Reading a nanobody interface with ParE

The starting design is a nanobody of 125 residues, modelled against the bacterial plasmid stabilization protein ParE. Its CDR2 loop lies across a largely helical surface of the target, while its CDR3 loop runs beside a neighbouring strand. The structures and binding effects described here all come from prediction, and none is a laboratory measurement.

Target sequence: MSRNWVVRLTHQAELDVLDITKWTTEQFGALQADQYLETISLALEALTNGPETPVVKNRNELAPGICTLHIASYGRKASHFVVFRVSEEQVLDILRILHDRMDLSRHIPDSQFLPH

Starting design: EVQLVESGGGLVQAGGSLRLFCAASGFDFKDASMAWLRQAPGKRREWVAYISRVRLRTYADSVRDRFTISRDNAKNTVSLQMNSLKPEDTAIYFCAAPEGAVVVLRGGNLPFKHWGQGTQVTVSS

Folding the sequences together gives this model.
């Protein structure tokens, strides 16, 4: 199997990472924030193998084509979902990285409005 | 004019450590993703490590847990800390800037637009 999926972050997803980093630094310090960035990075890296894995959930009820991956799915402590979609052949767009206590339906952008 | 200048290479014994540096100029560094690539004699250039503008990081499997990429936006530098070096790490190491703001987390087909001249790392037995 030699799949090489491109994982792209939207501008909003980058802002989510910055917000998570800021909050984690304020609550737990810079070392913990750096460790959490690594945890997020590993989850996103796993998506380069494609979205067809048992830990990815199809969430069409939230919006057409939406999938989620809980960052804790790979054995590290985490409290965030990665919200993404397949936008082109072998390209995934990361739309949001949201806390798992949030109502995801209120924070997922309209799929027709996300240019790249 | 975009310039990427690598330094810090050298000869080191297996199990040793080196730290590579890349000085960047001619573009808005804080808004760019950065990468390290390497090329061993007779082999294709391969991706080693990547760091996004928001400091998300990814690594080739062969270097994970041994190499650490980092960036200093105040100094316009990216660095690669290389620990537990092996003879198979012998290569010319290049600093590179991918095209655009795309976070590409794996693959040898990354669209790197700019490279430096490289710095030689030689790991002896």
């Amino acid at each position: 199997m030699s799949r090489n999926w491109v994982v792209r972050l939207t501008h909003q997803a980058e802002l989510d990472v910055l917000d998570i980093t800021k909050w984690t630094t304020e609550q737990f310090g810079a070392l913990q924030a750096d460790q959490y960035l690594e945890t997020i990075s590993l989850a996103l890296e796993a998506l380069t193998n494609g979205p067809e894995t048992p830990v990815v959930k199809n969430r069409n009820e939230l919006a057409p084509g939406i999938c989620t991956l809980h960052i804790a799915s790979y054995g590290r402590k985490a409290s965030h979902f990665v919200v993404f979609r397949v936008s082109e052949e072998q390209v995934l767009d990361i739309l949001r990285i949201l806390h798992d206590r949030m109502d995801l339906s209120r924070h997922i952008p309209d799929s027709q409005f996300l240019p790249h | 004019e975009v310039q990427l200048v690598e330094s810090g290479g050298g000869l080191v014994q297996a199990g040793g450590s080196l730290r590579l540096f890349c000085a960047a100029s001619g573009f808005d560094f804080k808004d760019a993703s950065m990468a390290w690539l390497r090329q061993a004699p007779g082999k294709r250039r391969e991706w080693v490590a990547y760091i996004s503008r928001v400091r998300l990081r990814t690594y080739a499997d062969s270097v994970r847990d041994r190499f650490t990429i980092s960036r200093d936006n105040a100094k316009n530098t990216v660095s690669l800390q290389m620990n537990s070096l092996k003879p198979e790490d012998t290569a010319i190491y290049f600093c590179a800037a991918p095209e655009g703001a795309v976070v590409v987390l794996r693959g040898g087909n990354l669209p790197f637009k700019h490279w430096g001249q490289g710095t030689q790392v030689t790991v002896s037995s």

Numbering is sequential along each chain, with no antibody scheme applied. Target residues are always identified as such, and all others belong to the binder.

In CDR2, Leu56 sits among target Leu9, Val17, Ile40, Ser41 and Leu44, a mostly hydrophobic group. Val54 rests on target Glu14, Val17 and Leu18, Arg55 on target Leu37, and Thr58 on target Glu45. Arg53 and Arg57 form salt bridges with target Glu14 and Asp34 respectively, and framework Arg64 forms another with target Glu45. In CDR3, Val102, Val103 and Leu105 lie against target Arg8, Leu9 and Leu44, in that order. Each step mutates the working design, meaning the best so far, and is judged against it.

Step 1 swaps in R57M and V102E, which is predicted to make the nanobody a stronger binder. Arg57 gives up its salt bridge with target Asp34 and its hydrogen bond to that residue's backbone. Met57 instead lies against target Glu38 and keeps the backbone hydrogen bond to target Ser41. Glu102 touches target Arg8 as valine does, now placing a negative charge near a positive one. Either mutation could be responsible, and both enter the working design.

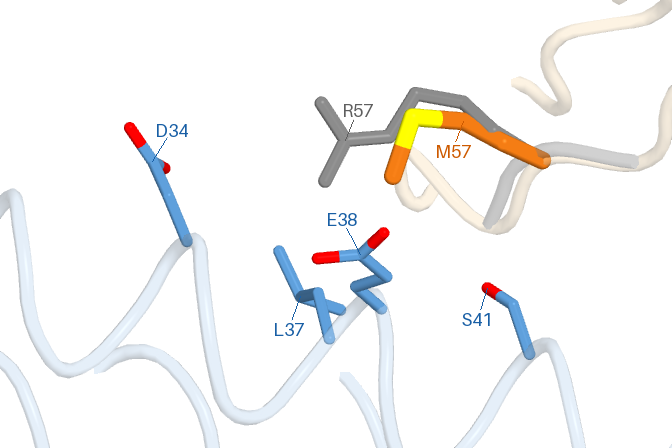
R57M is shown with the old side chain in gray, the new one in orange, and target Asp34, Leu37, Glu38 and Ser41 in blue. Dashes in these pictures mark polar contacts in a single prediction; the text counts only contacts that most of the models share.

Step 2, the R55G variant, is one to drop, with weaker predicted binding. In the working design, Arg55 both leans on target Leu37 and forms a salt bridge with target Asp34. Glycine has no side chain for either job and only grazes target Leu18.

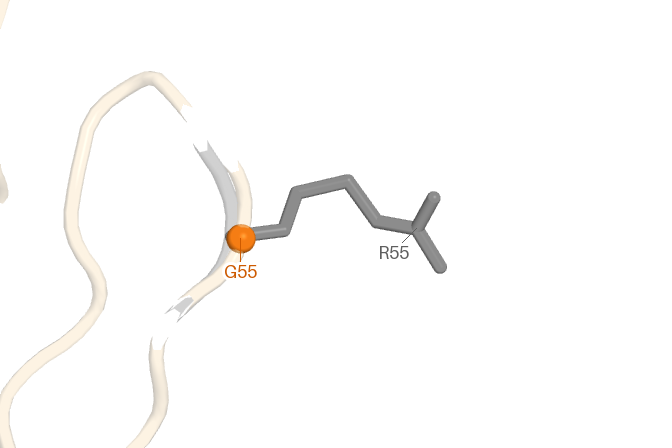
R55G is shown with the old binder laid onto the new pose.

In step 3, the modelled effect of R55N is reduced target engagement. Asparagine is polar but short and uncharged, and it trades the contacts with target Asp34 and Leu37 for a faint one with target Leu18. The binder also sits differently, so the cost may extend beyond this side chain. Arg55 stays.

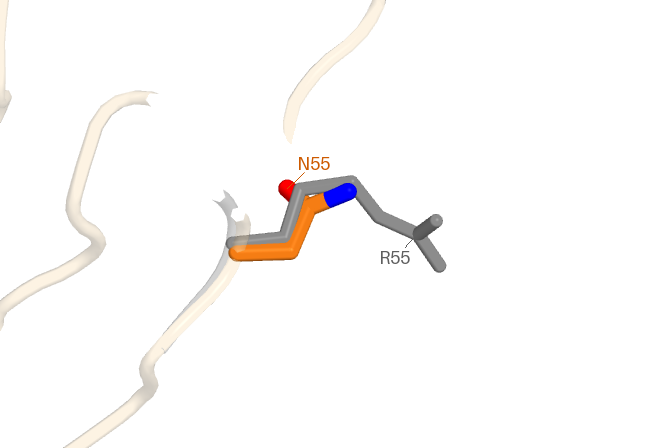
R55N is shown with the earlier binder superimposed on the variant's pose.

Step 4 brings L105H, and predicted affinity worsens sharply. Leu105 nestles against target Val7 and Leu44 and makes a backbone-to-backbone hydrogen bond with that valine. Histidine loses all of this and merely brushes target Trp5 and Thr48. Val103 also loses its backbone bond with target Leu9 and its contact with target Glu14. A polar ring probably fits this hydrophobic site badly enough to loosen CDR3 from the strand. Leucine is retained.

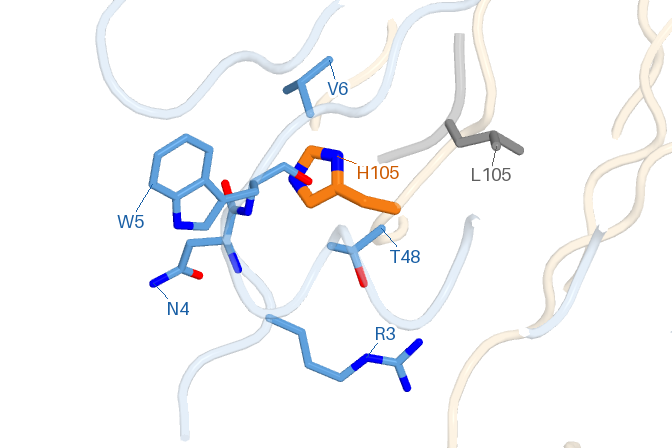
L105H is shown with target Arg3, Trp5, Val6 and Thr48, the old binder laid onto the new pose.

Swapping in R55K and E102D at step 5 is expected to leave a weaker binder. Lysine keeps the positive charge and the contact with target Leu37, but misses the salt bridge to target Asp34. Aspartate, one carbon shorter than glutamate, hardly reaches target Arg8. The two effects cannot be separated, though together they suggest that preserving charge is insufficient when reach and shape change. Neither is kept.

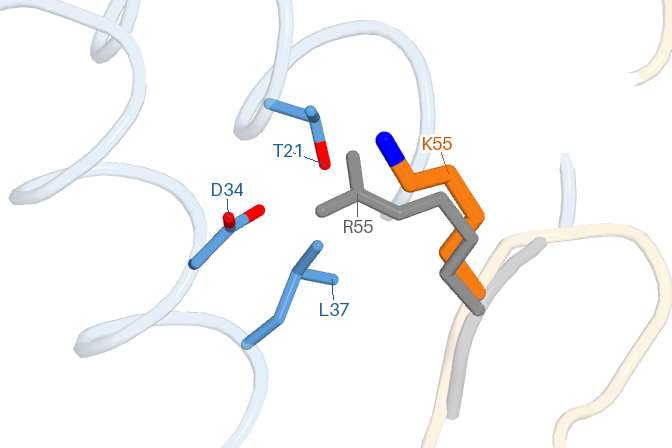
R55K is shown with target Thr21, Asp34 and Leu37.

The L105E and G107D variant of step 6 is dropped, as it is predicted to bind far worse. No reliable pose emerges, so its contacts cannot be read. In the working design, Leu105 lies on target Val7 and Leu44, while Gly107 only skims target Trp5 and Thr48. Putting a charge on a hydrophobic patch is plausibly costly, but replacing the glycine may also contribute.

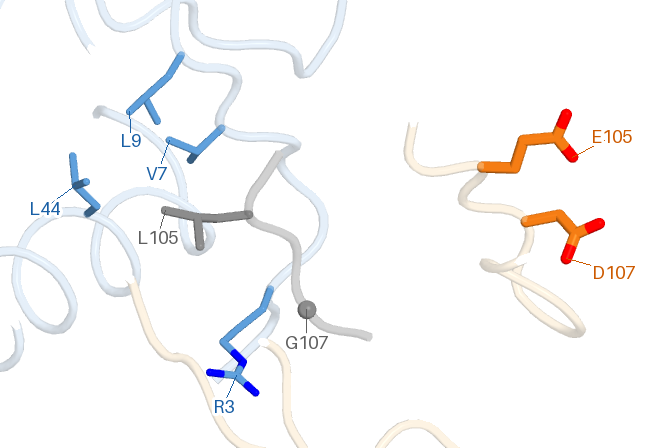
L105E and G107D are laid onto the earlier design's pose, beside target Arg3, Val7, Leu9 and Leu44.

In step 7, M57W greatly reduces computed engagement with the target. Locally little seems amiss: tryptophan keeps the contact with target Glu38 and the backbone bond to target Ser41, and also presses against that serine. Next door, however, Leu56 loses target Leu9 and Leu44. The bulky ring appears to gain its contact at the expense of a well-seated neighbour, and Met57 stays.

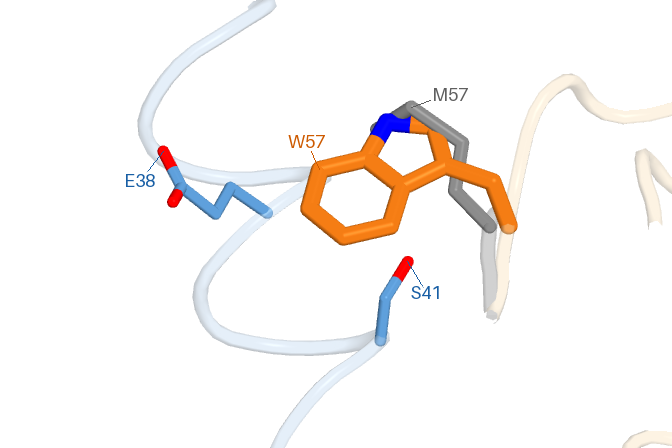
M57W is shown with target Glu38 and Ser41.

Step 8 introduces V54Y, and predicted affinity falls steeply. Val54 fits against target Glu14, Val17 and Leu18, whereas the tyrosine variant cannot be placed with confidence. The ring may be too large for this spot on the helix, although there are no dependable contacts to confirm it. The mutation is set aside.

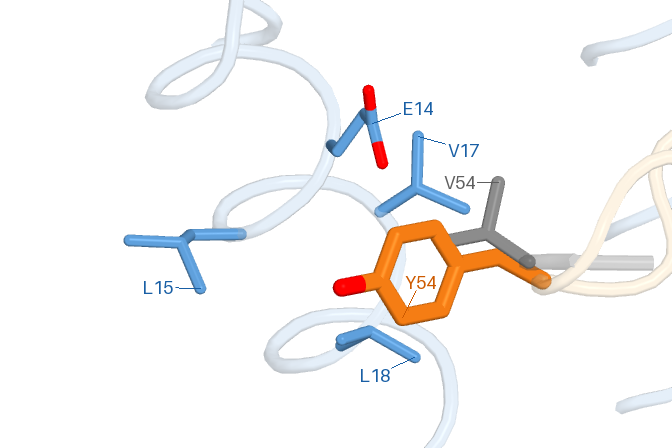
V54Y is laid onto the earlier design's pose, beside target Glu14, Leu15, Val17 and Leu18.

Swapping in R55Y at step 9 gives a much weaker binder in the prediction. Tyrosine replaces neither the salt bridge to target Asp34 nor the contact with target Leu37, and finds no lasting partner of its own. Met57 also comes away from target Glu38. This wider disturbance may explain why a large ring costs more here than having no side chain. The working design is unchanged.

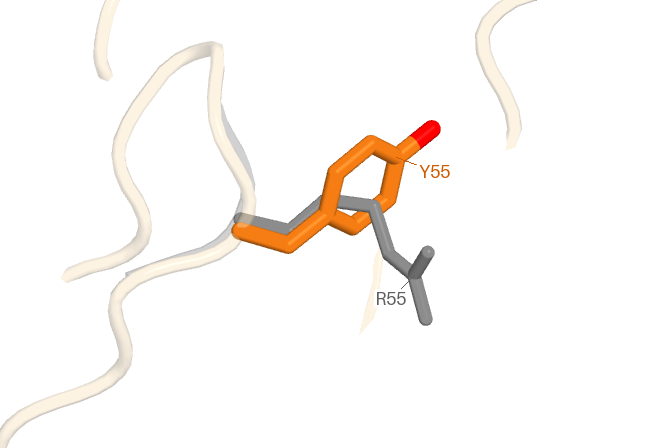
R55Y is shown with the old binder overlaid on the new pose.

Step 10, the V54A and M57R variant, is dropped for far poorer predicted binding. Alanine still touches target Val17 and Leu18 but no longer target Glu14. Arg57 holds the backbone bond to target Ser41, yet loses target Glu38 without recovering its original salt bridge. Elsewhere, Arg55 leaves target Leu37 and Arg53 gains a hydrogen bond to target His11. Thinner packing across CDR2 is a likely cause, but it cannot be assigned to one mutation.

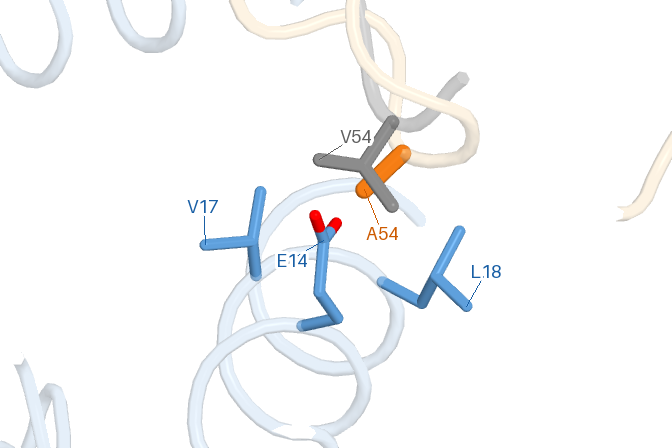
V54A is shown with target Glu14, Val17 and Leu18.

In step 11, the effect of V54P is a large reduction in modelled engagement. Proline touches target Glu14 and Leu15, leaving target Val17 and Leu18, and the binder adopts another pose. Proline is close to valine in size, so its constraint on the backbone may be the difficulty. Val54 remains.

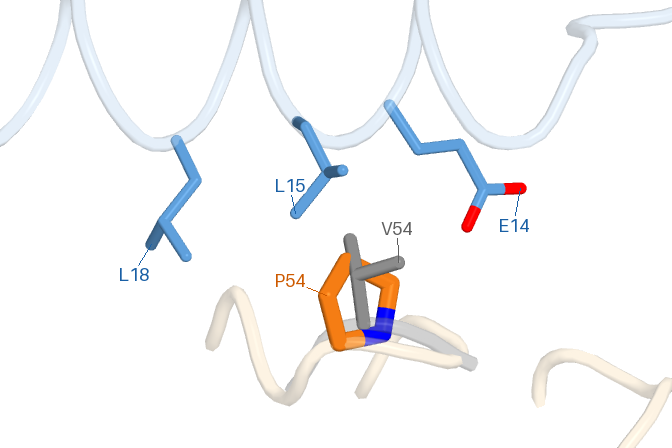
V54P is shown with target Glu14, Leu15 and Leu18, the old binder laid onto the new pose.

Step 12 brings M57Y, and computed affinity worsens. Tyrosine preserves the contact with target Glu38 and the backbone bond to target Ser41, but Leu56 again loses target Leu9 and Leu44. The penalty is smaller than with tryptophan, yet the shared pattern suggests that aromatic rings here unseat the adjacent leucine. Methionine is retained.

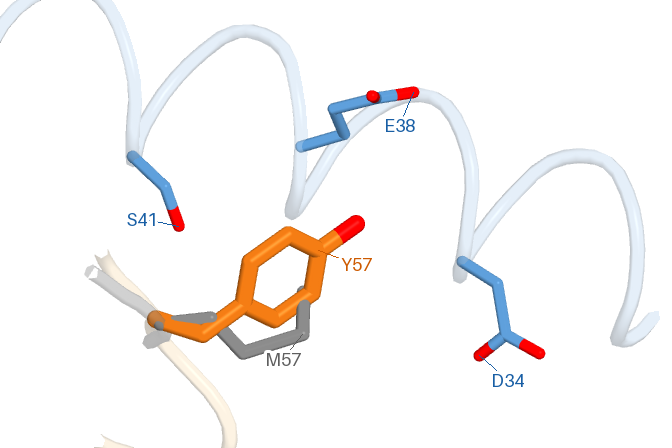
M57Y is shown with target Asp34, Glu38 and Ser41.

Swapping in L105V at step 13 is predicted to leave a stronger binder. Valine keeps the backbone bond with target Val7 and the packing against target Val7 and Leu44, and adds target Glu45. Two salt bridges also appear, from Glu102 to target Arg8 and from Arg106 to target Glu45. Being shorter and branched at the beta carbon, a shape that favors extended backbones, valine may let CDR3 settle better along the strand. It joins the working design.

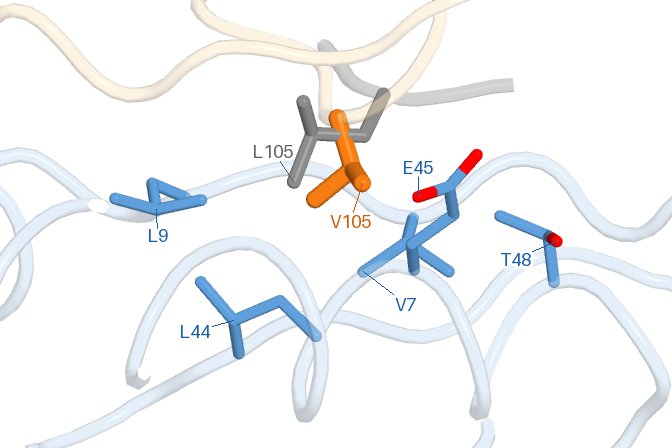
L105V is shown with target Val7, Leu9, Leu44, Glu45 and Thr48.

The R55H variant of step 14 is expected to bind worse and is dropped. Histidine makes no salt bridge with target Asp34 and keeps only a glancing contact with target Leu37. It is shorter than arginine and mostly uncharged at neutral pH, which probably accounts for both losses.

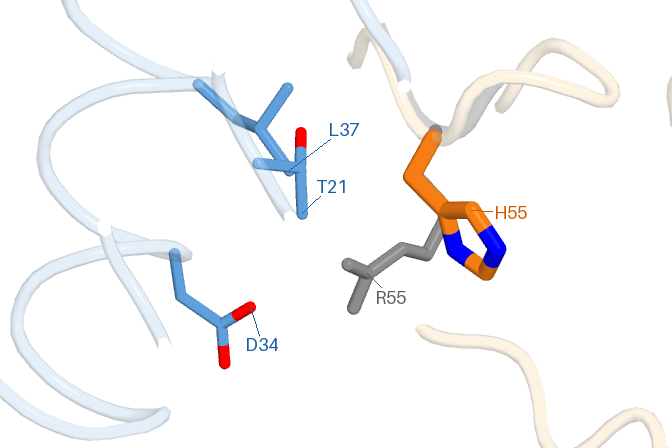
R55H is shown with target Thr21, Asp34 and Leu37.

In step 15, G107P improves predicted engagement relative to the working design. Neither glycine nor proline holds a consistent contact with ParE, and the one gain is in another loop, where Met57 now meets target Leu37. Proline may stiffen CDR3 in a useful shape, but the contacts do not explain the result. The mutation is carried forward.

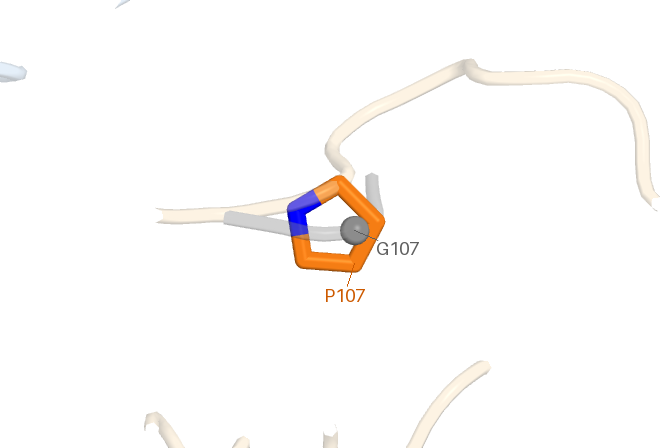
G107P is shown in close-up.

Step 16 introduces V105L and R106G, and predicted affinity worsens. Leucine retains the backbone bond with target Val7, but its packing shrinks to target Leu44 alone. Arg106, despite lying near the like charge of target Arg3, rests on that residue and target Thr48 and pairs with target Glu45; glycine only brushes target Trp5 and Thr48. Pro107 gains target Val6, while Glu102 loses its salt bridge with target Arg8. Both mutations may contribute, and neither is kept.

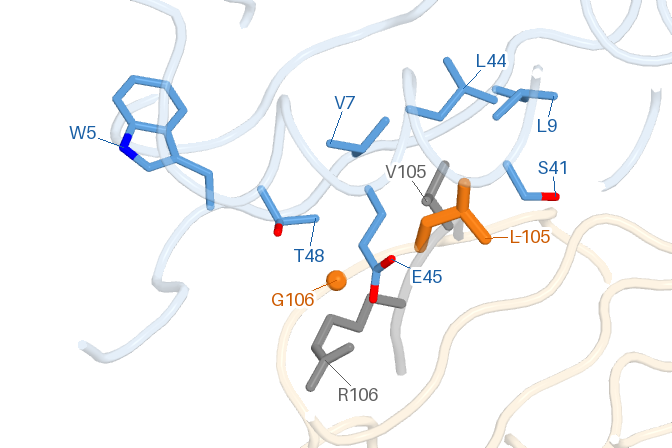
V105L and R106G are shown with target residues including Trp5, Val7, Leu44, Glu45 and Thr48.

The best design overall is therefore that of step 15, carrying R57M, V102E, L105V and G107P. It is predicted to bind far better than the start, and its interface is modelled with confidence.

Final design: EVQLVESGGGLVQAGGSLRLFCAASGFDFKDASMAWLRQAPGKRREWVAYISRVRLMTYADSVRDRFTISRDNAKNTVSLQMNSLKPEDTAIYFCAAPEGAEVVVRPGNLPFKHWGQGTQVTVSS

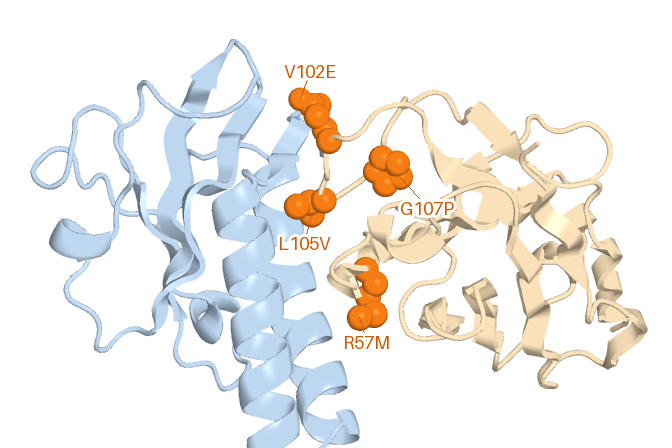
The final complex is shown with ParE in pale blue, the binder in pale orange, and side chains that differ from the start as orange spheres.

The predictions favor a binder that covers ParE's hydrophobic patch with aliphatic side chains and pairs with the charges around it. In CDR2, that means valine at 54, leucine at 56 and flexible methionine at 57, with Arg53 and Arg55 reaching target Glu14 and Asp34. In CDR3, Val103 and Val105 make backbone bonds with target Leu9 and Val7, Glu102 and Arg106 pair with target Arg8 and Glu45, and proline is preferred to glycine at 107. Framework Asp61 and Arg64 add salt bridges to target Arg3 and Glu45. Positions 53, 56, 61, 64 and 103 are never varied, so their roles rest on modelled contacts alone.

The predictions disfavor aromatic rings at 54, 55 and 57, proline at 54, every tested replacement of Arg55, and histidine or probably an acid at 105. They also favor leaving Leu56 seated and the CDR3 backbone paired with the target strand, so each mutation is worth checking for what it does to its neighbours.